Q: The target is a PqqD family protein from a Schekmanbacteria bacterium: MKTKLLERVPVPSEKILSRIENAKAVIFDDSVGEPYLLNETGTLIWQLCDGNLKIKEIIEILCQQFEDDPSRIEKEVLDFIDKLKEKKIISLE

The starting nanobody is: DVQLVESGGGLVQPGGSLRLSCAASESTFRDYAMAWYRQGPGEQRELVAVITALGLIYYADSVKGRFTISRDNAKNMVYLLMSNLRPEDTAVYYCNRSKNGPWGQGTQVTVSS

In silico complex, binder last:
Amino acid sequence: MKTKLLERVPVPSEKILSRIENAKAVIFDDSVGEPYLLNETGTLIWQLCDGNLKIKEIIEILCQQFEDDPSRIEKEVLDFIDKLKEKKIISLE
Amino acid sequence: DVQLVESGGGLVQPGGSLRLSCAASESTFRDYAMAWYRQGPGEQRELVAVITALGLIYYADSVKGRFTISRDNAKNMVYLLMSNLRPEDTAVYYCNRSKNGPWGQGTQVTVSS
Repeated sequence: MKTKLLERVPVPSEKILSRIENAKAVIFDDSVGEPYLLNETGTLIWQLCDGNLKIKEIIEILCQQFEDDPSRIEKEVLDFIDKLKEKKIISLE
Repeated sequence: DVQLVESGGGLVQPGGSLRLSCAASESTFRDYAMAWYRQGPGEQRELVAVITALGLIYYADSVKGRFTISRDNAKNMVYLLMSNLRPEDTAVYYCNRSKNGPWGQGTQVTVSS
């Protein structure tokens, strides 16, 4: 259920490393061999997927920082988190 | 893997100010978000503030407007400037990359008249 999902915390998988190059995140997973390069939007969301924040808090921060439709921000965050989970870059706690 | 050392705590009167420091041992520190947490007597550890690698900032409602988080990536330092301190801010303060640890010893802040 969506409400329970928003209370979950995205946590990077232990084998995942990250660095910021030219304001964009590069994610490394030794098991894959090629880095996963994020665009600007993905980089902002990824920086907040650090094990400190619930998904709802991530959405709140982005809504406060940007003058975009809150419903659109929520959708983009949830879609991106789903992609990261699918790639096993994060888990939800 | 990363060693984090908190400092700058102390005893202060209500309304006072303190600046906490967090020194990180790892040079890749600048690529990660950093957070301050606190744990009062008999309480669970709670998130106080977060600052991302690119400078996005989050504050818990209880400290918003009174505390300021900042970072100096060249020195691998994170700071928490606490102003207008109240007795309920009394806690051990910890810095960390993740809520799941590992945790350092923290630095004690006591606000008492």

A: All structures and binding changes here are computed predictions for each variant, not measurements.

Q: Numbering each chain sequentially, the nanobody's Ala35 in CDR1 makes no steady target contact. Is predicted binding gained or reduced with A35R?

A: Neither; it's about unchanged. Arg35 forms a salt bridge with target Asp50 and hydrogen-bonds to the backbone of target Gln47. The cost of confining a long, charged side chain may offset those bonds. The baseline, the best design so far, keeps Ala35.

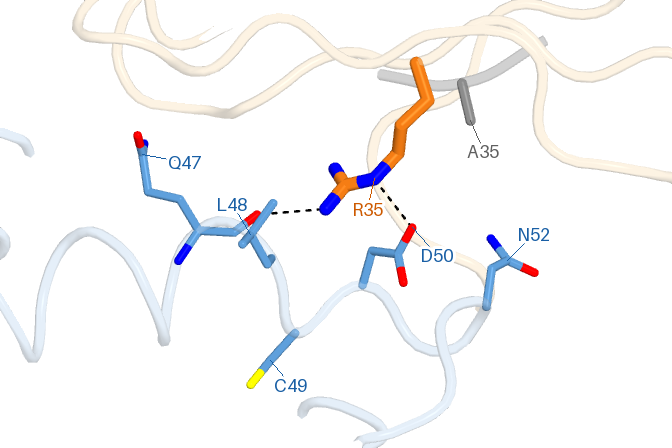
A35R near target Gln47, Asp50 and Asn52, with the old side chain gray, the new one orange and target residues blue. In every panel, a dashed line is a polar contact in that particular model; a bond that most other predictions lack is treated as absent in the text.

Q: Leu54 in CDR2 rests against target Ile20 and Ala23. What's the verdict on L54Y?

A: Unfavourable, with weaker predicted binding. Tyr54 touches the same residues, so the contacts don't explain the loss. This nonpolar patch may suit leucine's shape better than a ring with a polar tip.

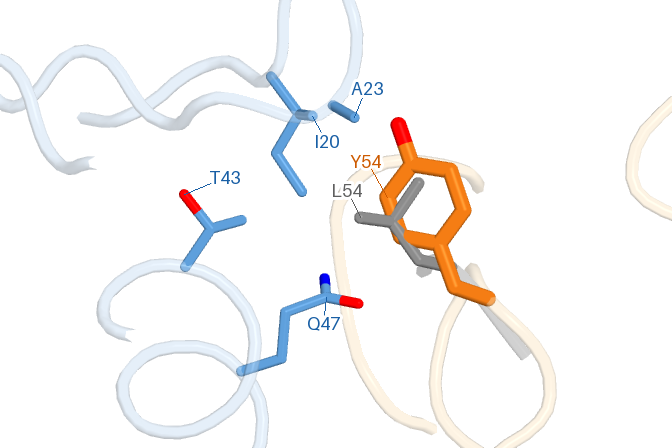
L54Y beside target Ile20, Ala23, Thr43 and Gln47.

Q: Asp31 in CDR1 lies against target Arg19 and hydrogen-bonds to the backbone of target Ile20. Judge the D31V mutant: does predicted binding drop?

A: Yes, sharply, and the complex has no reliable modelled arrangement. Valine's side chain can neither hydrogen-bond nor complement arginine's charge, so an anchor is probably lost.

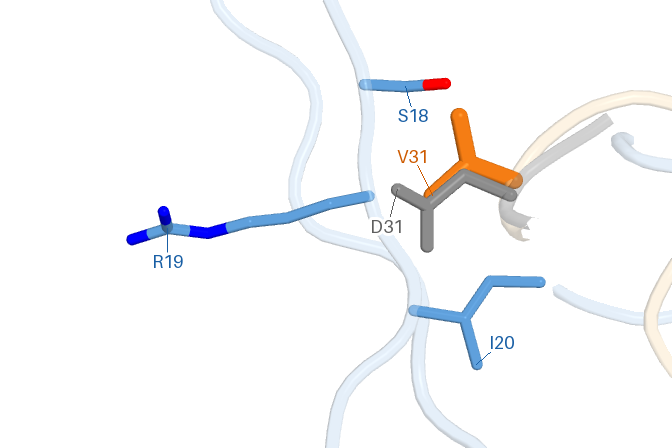
D31V beside target Ser18, Arg19 and Ile20.

Q: Consider L56G, in CDR2, where the leucine contacts target Gln65. Does it raise, lower or preserve predicted binding?

A: It lowers it greatly, leaving the nanobody's placement uncertain. Glycine removes the side chain and loosens the backbone, probably costing support against the target's helix.

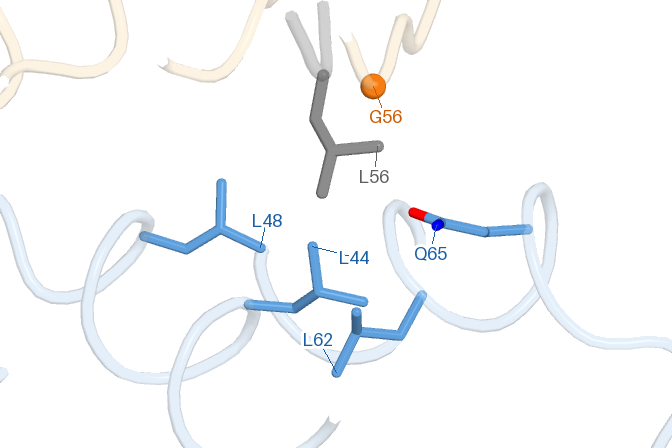
L56G near target Leu44, Leu48, Leu62 and Gln65.

Q: Ala53 in CDR2 hydrogen-bonds through its backbone to target Gln47. Say whether A53G hurts or helps predicted binding.

A: Neither. Gly53 only grazes Gln47. Nearby, Leu54 trades target Ala23 for Leu44, and Leu56 gains target Leu48 and Ile61, which may compensate. The baseline keeps Ala53.

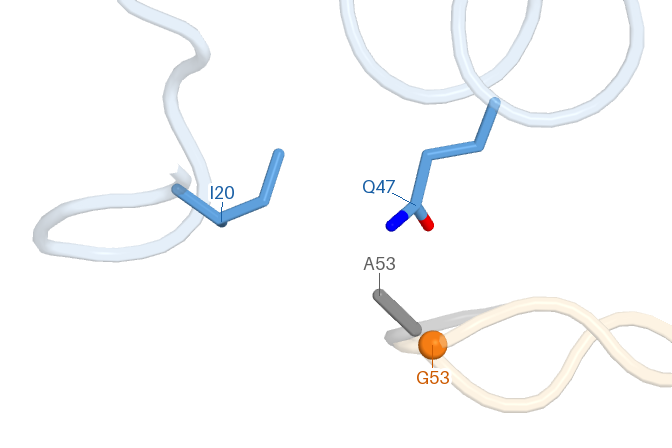
A53G beside target Ile20 and Gln47.

Q: Asn100 in CDR3 just brushes target Val11. Is the N100K mutant predicted to bind more strongly or more weakly than the baseline?

A: About on par. Lys100 finds no steady partner, so little seems lost or gained, and Asn100 stays.

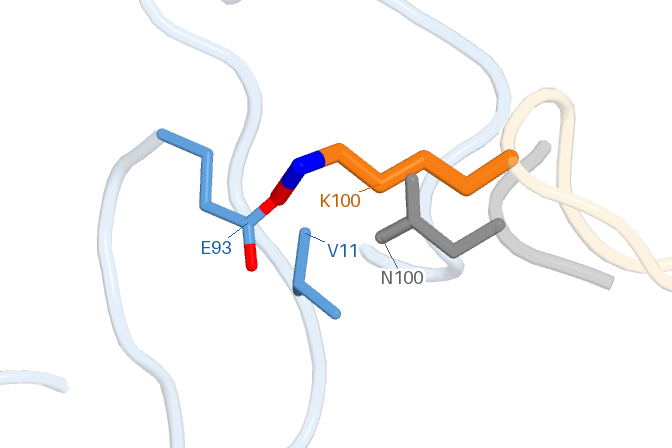
N100K near target Val11 and Glu93.

Q: Back to Leu54, against target Ile20 and Ala23. Is predicted binding gained or reduced with L54Q?

A: Reduced. Gln54 leaves both for target Leu44, while the nanobody's Tyr58 gains a hydrogen bond to target Glu57. A polar amide is probably a poor cover for the patch leucine occupied.

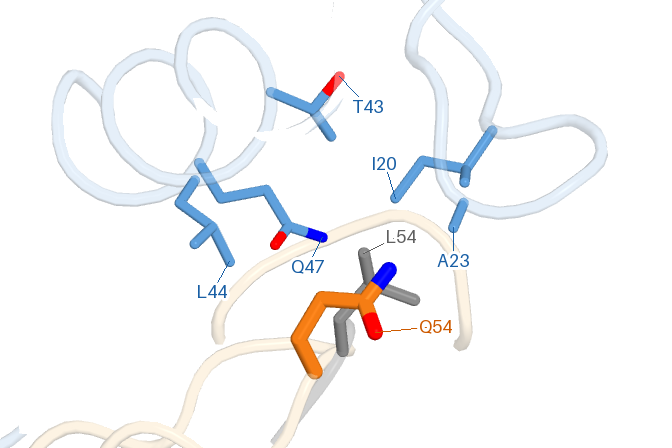
L54Q among target Ile20, Ala23, Thr43, Leu44 and Gln47.

Q: What's the verdict on D31L, replacing the aspartate that meets target Arg19 and the Ile20 backbone?

A: Very unfavourable: predicted binding falls steeply, with no dependable docking. Leucine is near aspartate's size but nonpolar, suggesting that filling the space is not enough.

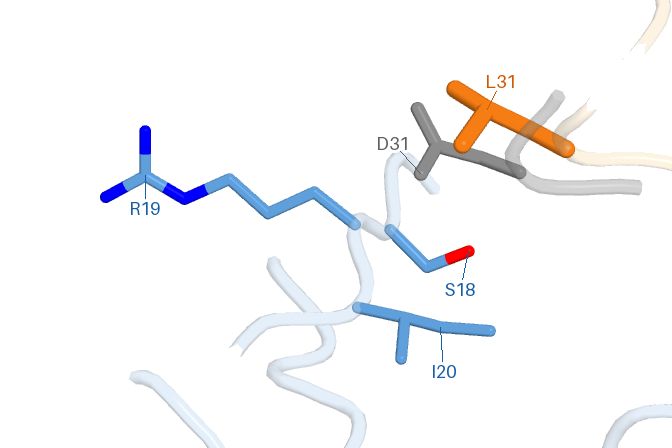
D31L beside target Ser18, Arg19 and Ile20.

Q: Thr28 in CDR1 has no steady target contact. Judge T28F: does predicted binding drop?

A: No, it climbs. Phe28 lies against target Arg19. An aromatic ring suits arginine's flat, charged end and its carbon chain, which may explain the gain. T28F joins the baseline.

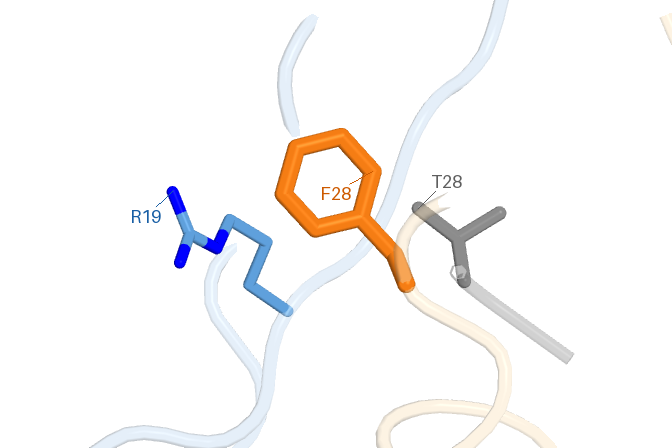
T28F beside target Arg19.

Q: In this baseline, Asp31 still meets target Arg19 and Ile20, and its backbone bonds to target Gln47. Does D31E raise, lower or preserve predicted binding?

A: It lowers it greatly, and no trustworthy complex emerges. Glutamate keeps the charge but adds a carbon, so the site seems to need aspartate's short reach as well as its polarity.

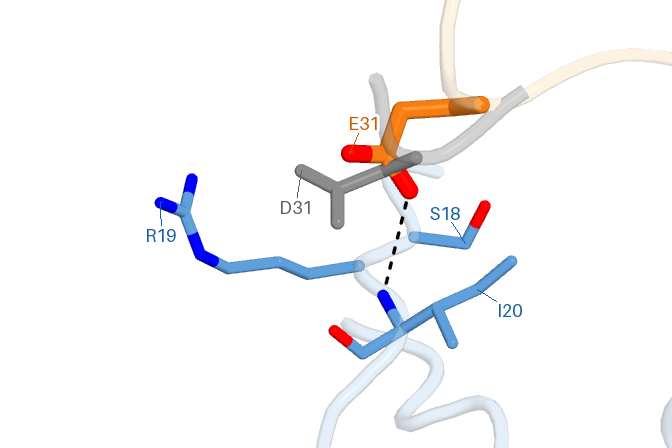
D31E beside target Ser18, Arg19 and Ile20.

Q: With Phe28 present, Leu54 rests on target Ala23. Say whether L54Q hurts or helps predicted binding here.

A: It hurts. The nanobody shifts, and Gln54 only skims target Ala23, Thr43, Leu44 and Gln47. New contacts elsewhere in CDR2 apparently cannot replace the leucine's nonpolar fit.

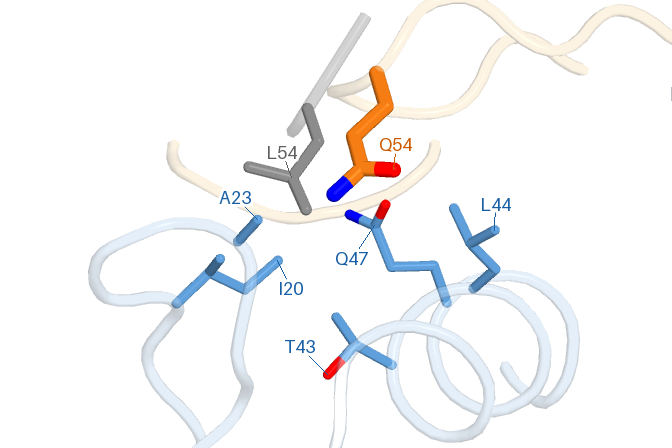
L54Q in the Phe28 background, among target Ile20, Ala23, Thr43, Leu44 and Gln47.

Q: Thr52 in CDR2 touches target Gln47. In CDR3, Ser98 hydrogen-bonds to the backbone of target Asp50, and Asn100 grazes target Val11, Pro12 and Glu93. Is T52A/S98N/N100Y predicted to be stronger or weaker than the baseline?

A: Stronger. Ala52 still touches Gln47, Asn98 keeps the backbone bond and adds target Gly51, and Tyr100 leans on Val11 while hydrogen-bonding to Glu93. The nanobody shifts, bringing its Val50 against target Asn52 and Leu53. Broader contact may explain the gain, but no single substitution can be credited. All three enter the baseline.

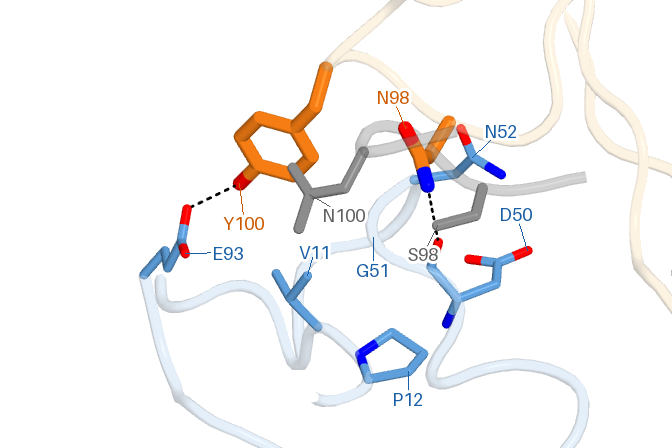
S98N and N100Y near target Val11, Pro12, Asp50, Gly51, Asn52 and Glu93.

Q: Phe28 touches target Arg19, Leu56 touches target Leu48, Ile61 and Gln65, and Asn98 meets target Asp50 and Gly51. Is predicted binding gained or reduced with F28D/L56V/N98Q?

A: Reduced. Asp28 has no steady contact, Val56 touches target Leu44 and Gln65, and Gln98 bonds to the backbones of target Trp46 and Cys49. The nanobody moves, and Asp31 loses a salt bridge to Arg19. Lost packing may contribute, but the substitutions' effects can't be separated.

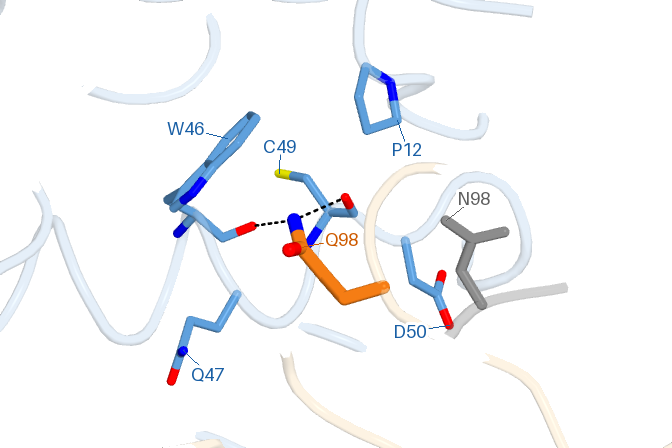
N98Q near target Pro12, Trp46, Gln47, Cys49 and Asp50, with the old binder laid onto the new pose.

Q: In CDR2, Ile57 brushes target Ile61, while Tyr58 contacts target Leu53, Glu57 and Ile61 and hydrogen-bonds to Glu57. Lys99 in CDR3 grazes target Val9, Gly51 and Asn52. What's the verdict on I57M/Y58F/K99S?

A: Unfavourable, with much weaker predicted binding. The nanobody repositions: Met57's backbone bonds to target Gln65, Phe58 keeps only Ile61, and Ser99 touches target Pro12. Losing tyrosine's hydroxyl is a plausible cause, though it isn't tested alone.

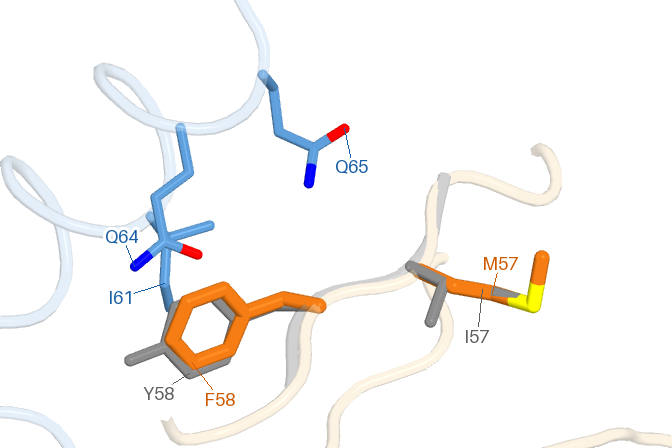
Y58F and I57M near target Ile61, Gln64 and Gln65, with the old binder laid onto the new pose.

Q: The nanobody's Val50 in CDR2 sits against target Asn52 and Leu53. Judge V50N: does predicted binding drop?

A: Yes, it drops. Asn50 keeps Leu53 and hydrogen-bonds to target Asp50. That bond probably doesn't repay the cost of shielding a polar group from water beside a leucine.

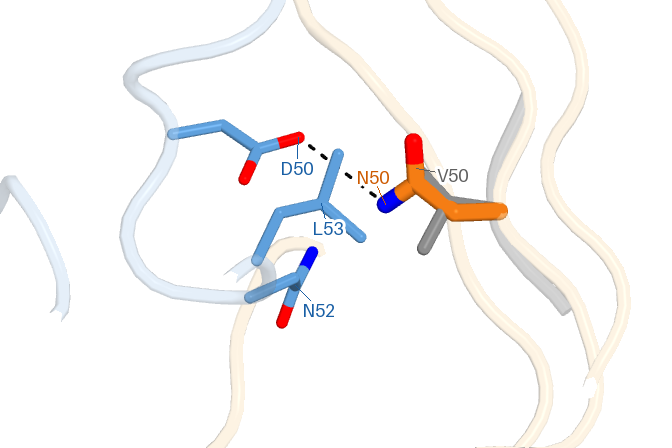
V50N beside target Asp50, Asn52 and Leu53.

Q: Leu56 contacts target Leu48, Ile61 and Gln65. In CDR3, Arg97's backbone bonds to target Asn52, and Asn98 bonds to the target's Asp50 backbone. Does L56E/R97Q/N98T raise, lower or preserve predicted binding?

A: It lowers it greatly. Glu56 bonds to target Gln47 but loses Leu48, Gln97 keeps the backbone bond, and Thr98 only skims Asp50 and Asn52. A charge among nonpolar residues and the lost bond at position 98 could both matter.

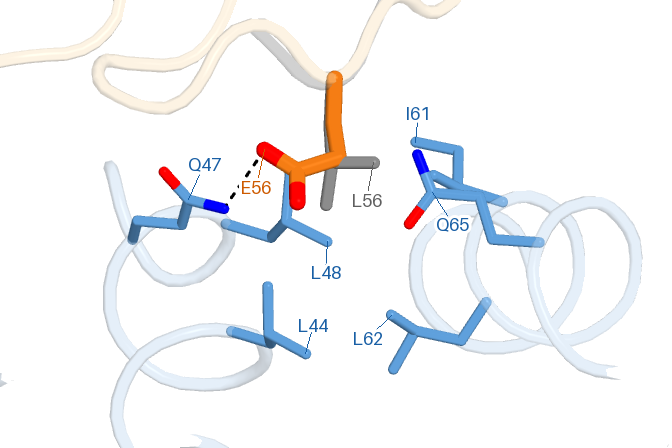
L56E among target Leu44, Gln47, Leu48, Ile61, Leu62 and Gln65.

Q: Say whether V50D, replacing the valine against target Asn52 and Leu53, hurts or helps predicted binding.

A: It hurts badly, and the nanobody can't be placed with confidence. Like asparagine, aspartate brings polarity to a spot that seems to prefer hydrocarbon, and its charge may also repel the target's own Asp50.

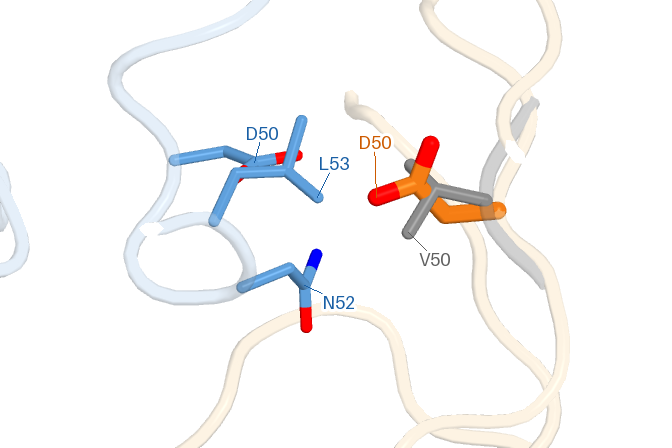
V50D near target Asp50, Asn52 and Leu53, with the variant laid onto the earlier design's pose.

Q: Ala33 in CDR1 touches target Asp50. Is A33S predicted to be stronger or weaker than the baseline?

A: Stronger. Ser33 keeps that contact and hydrogen-bonds to both Asp50 and the backbone of target Gln47. The hydroxyl adds these bonds with little bulk, apparently outweighing the loss of Asp31's salt bridge to target Arg19. A33S is carried forward.

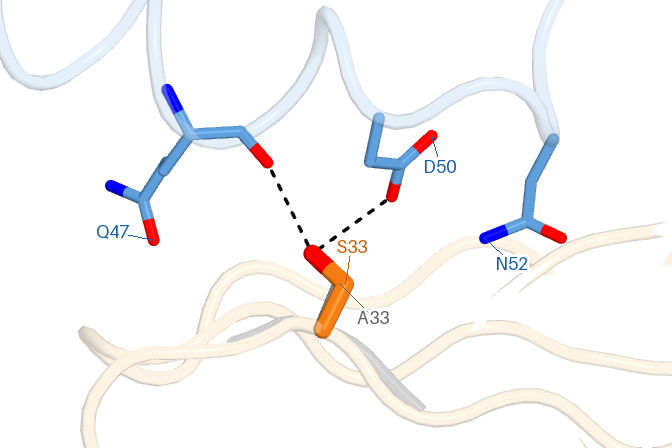
A33S beside target Gln47, Asp50 and Asn52.

Q: Which design is best overall?

A: T28F/A33S/T52A/S98N/N100Y, predicted to bind far better than the start, although its modelled interface is only moderately certain.

Its sequence is: DVQLVESGGGLVQPGGSLRLSCAASESFFRDYSMAWYRQGPGEQRELVAVIAALGLIYYADSVKGRFTISRDNAKNMVYLLMSNLRPEDTAVYYCNRNKYGPWGQGTQVTVSS

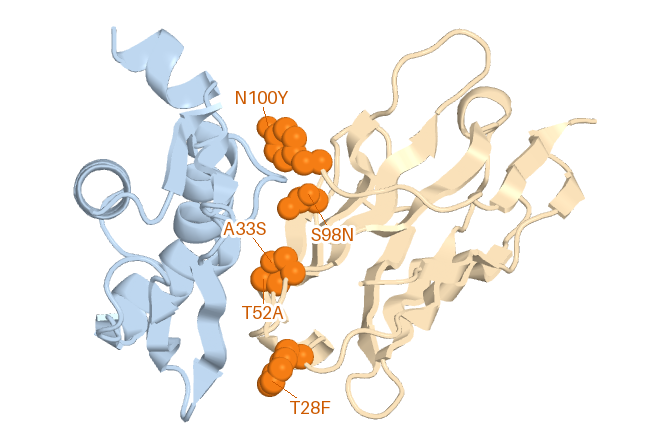
The whole final complex, with the target pale blue, the binder pale orange and side chains that differ from the start as orange spheres.

Q: What does this target want from a binder?

A: In CDR1, the predictions favor Asp31 against target Arg19 and the Ile20 backbone, and a small hydroxyl at position 33 for target Gln47 and Asp50. They also favor Phe28, although its Arg19 contact isn't among the final design's steady ones.

In CDR2 they favor nonpolar side chains: Val50 against target Asn52 and Leu53, Leu54 against Ile20 and Ala23, and Leu56 against Leu48, Ile61 and Gln65. Tyr58 adds a ring and a hydrogen bond to target Glu57.

Framework Tyr37 and the Arg97 backbone bond to target Asn52. Asn98 and Tyr100 reach the target's Asp50 backbone and Val11 respectively, with support only as a group with Ala52.

The predictions argue against valine, leucine or even glutamate at 31, polar residues at 50, tyrosine or glutamine at 54, and glycine at 56. An added hydrogen bond or salt bridge does not by itself ensure better predicted binding.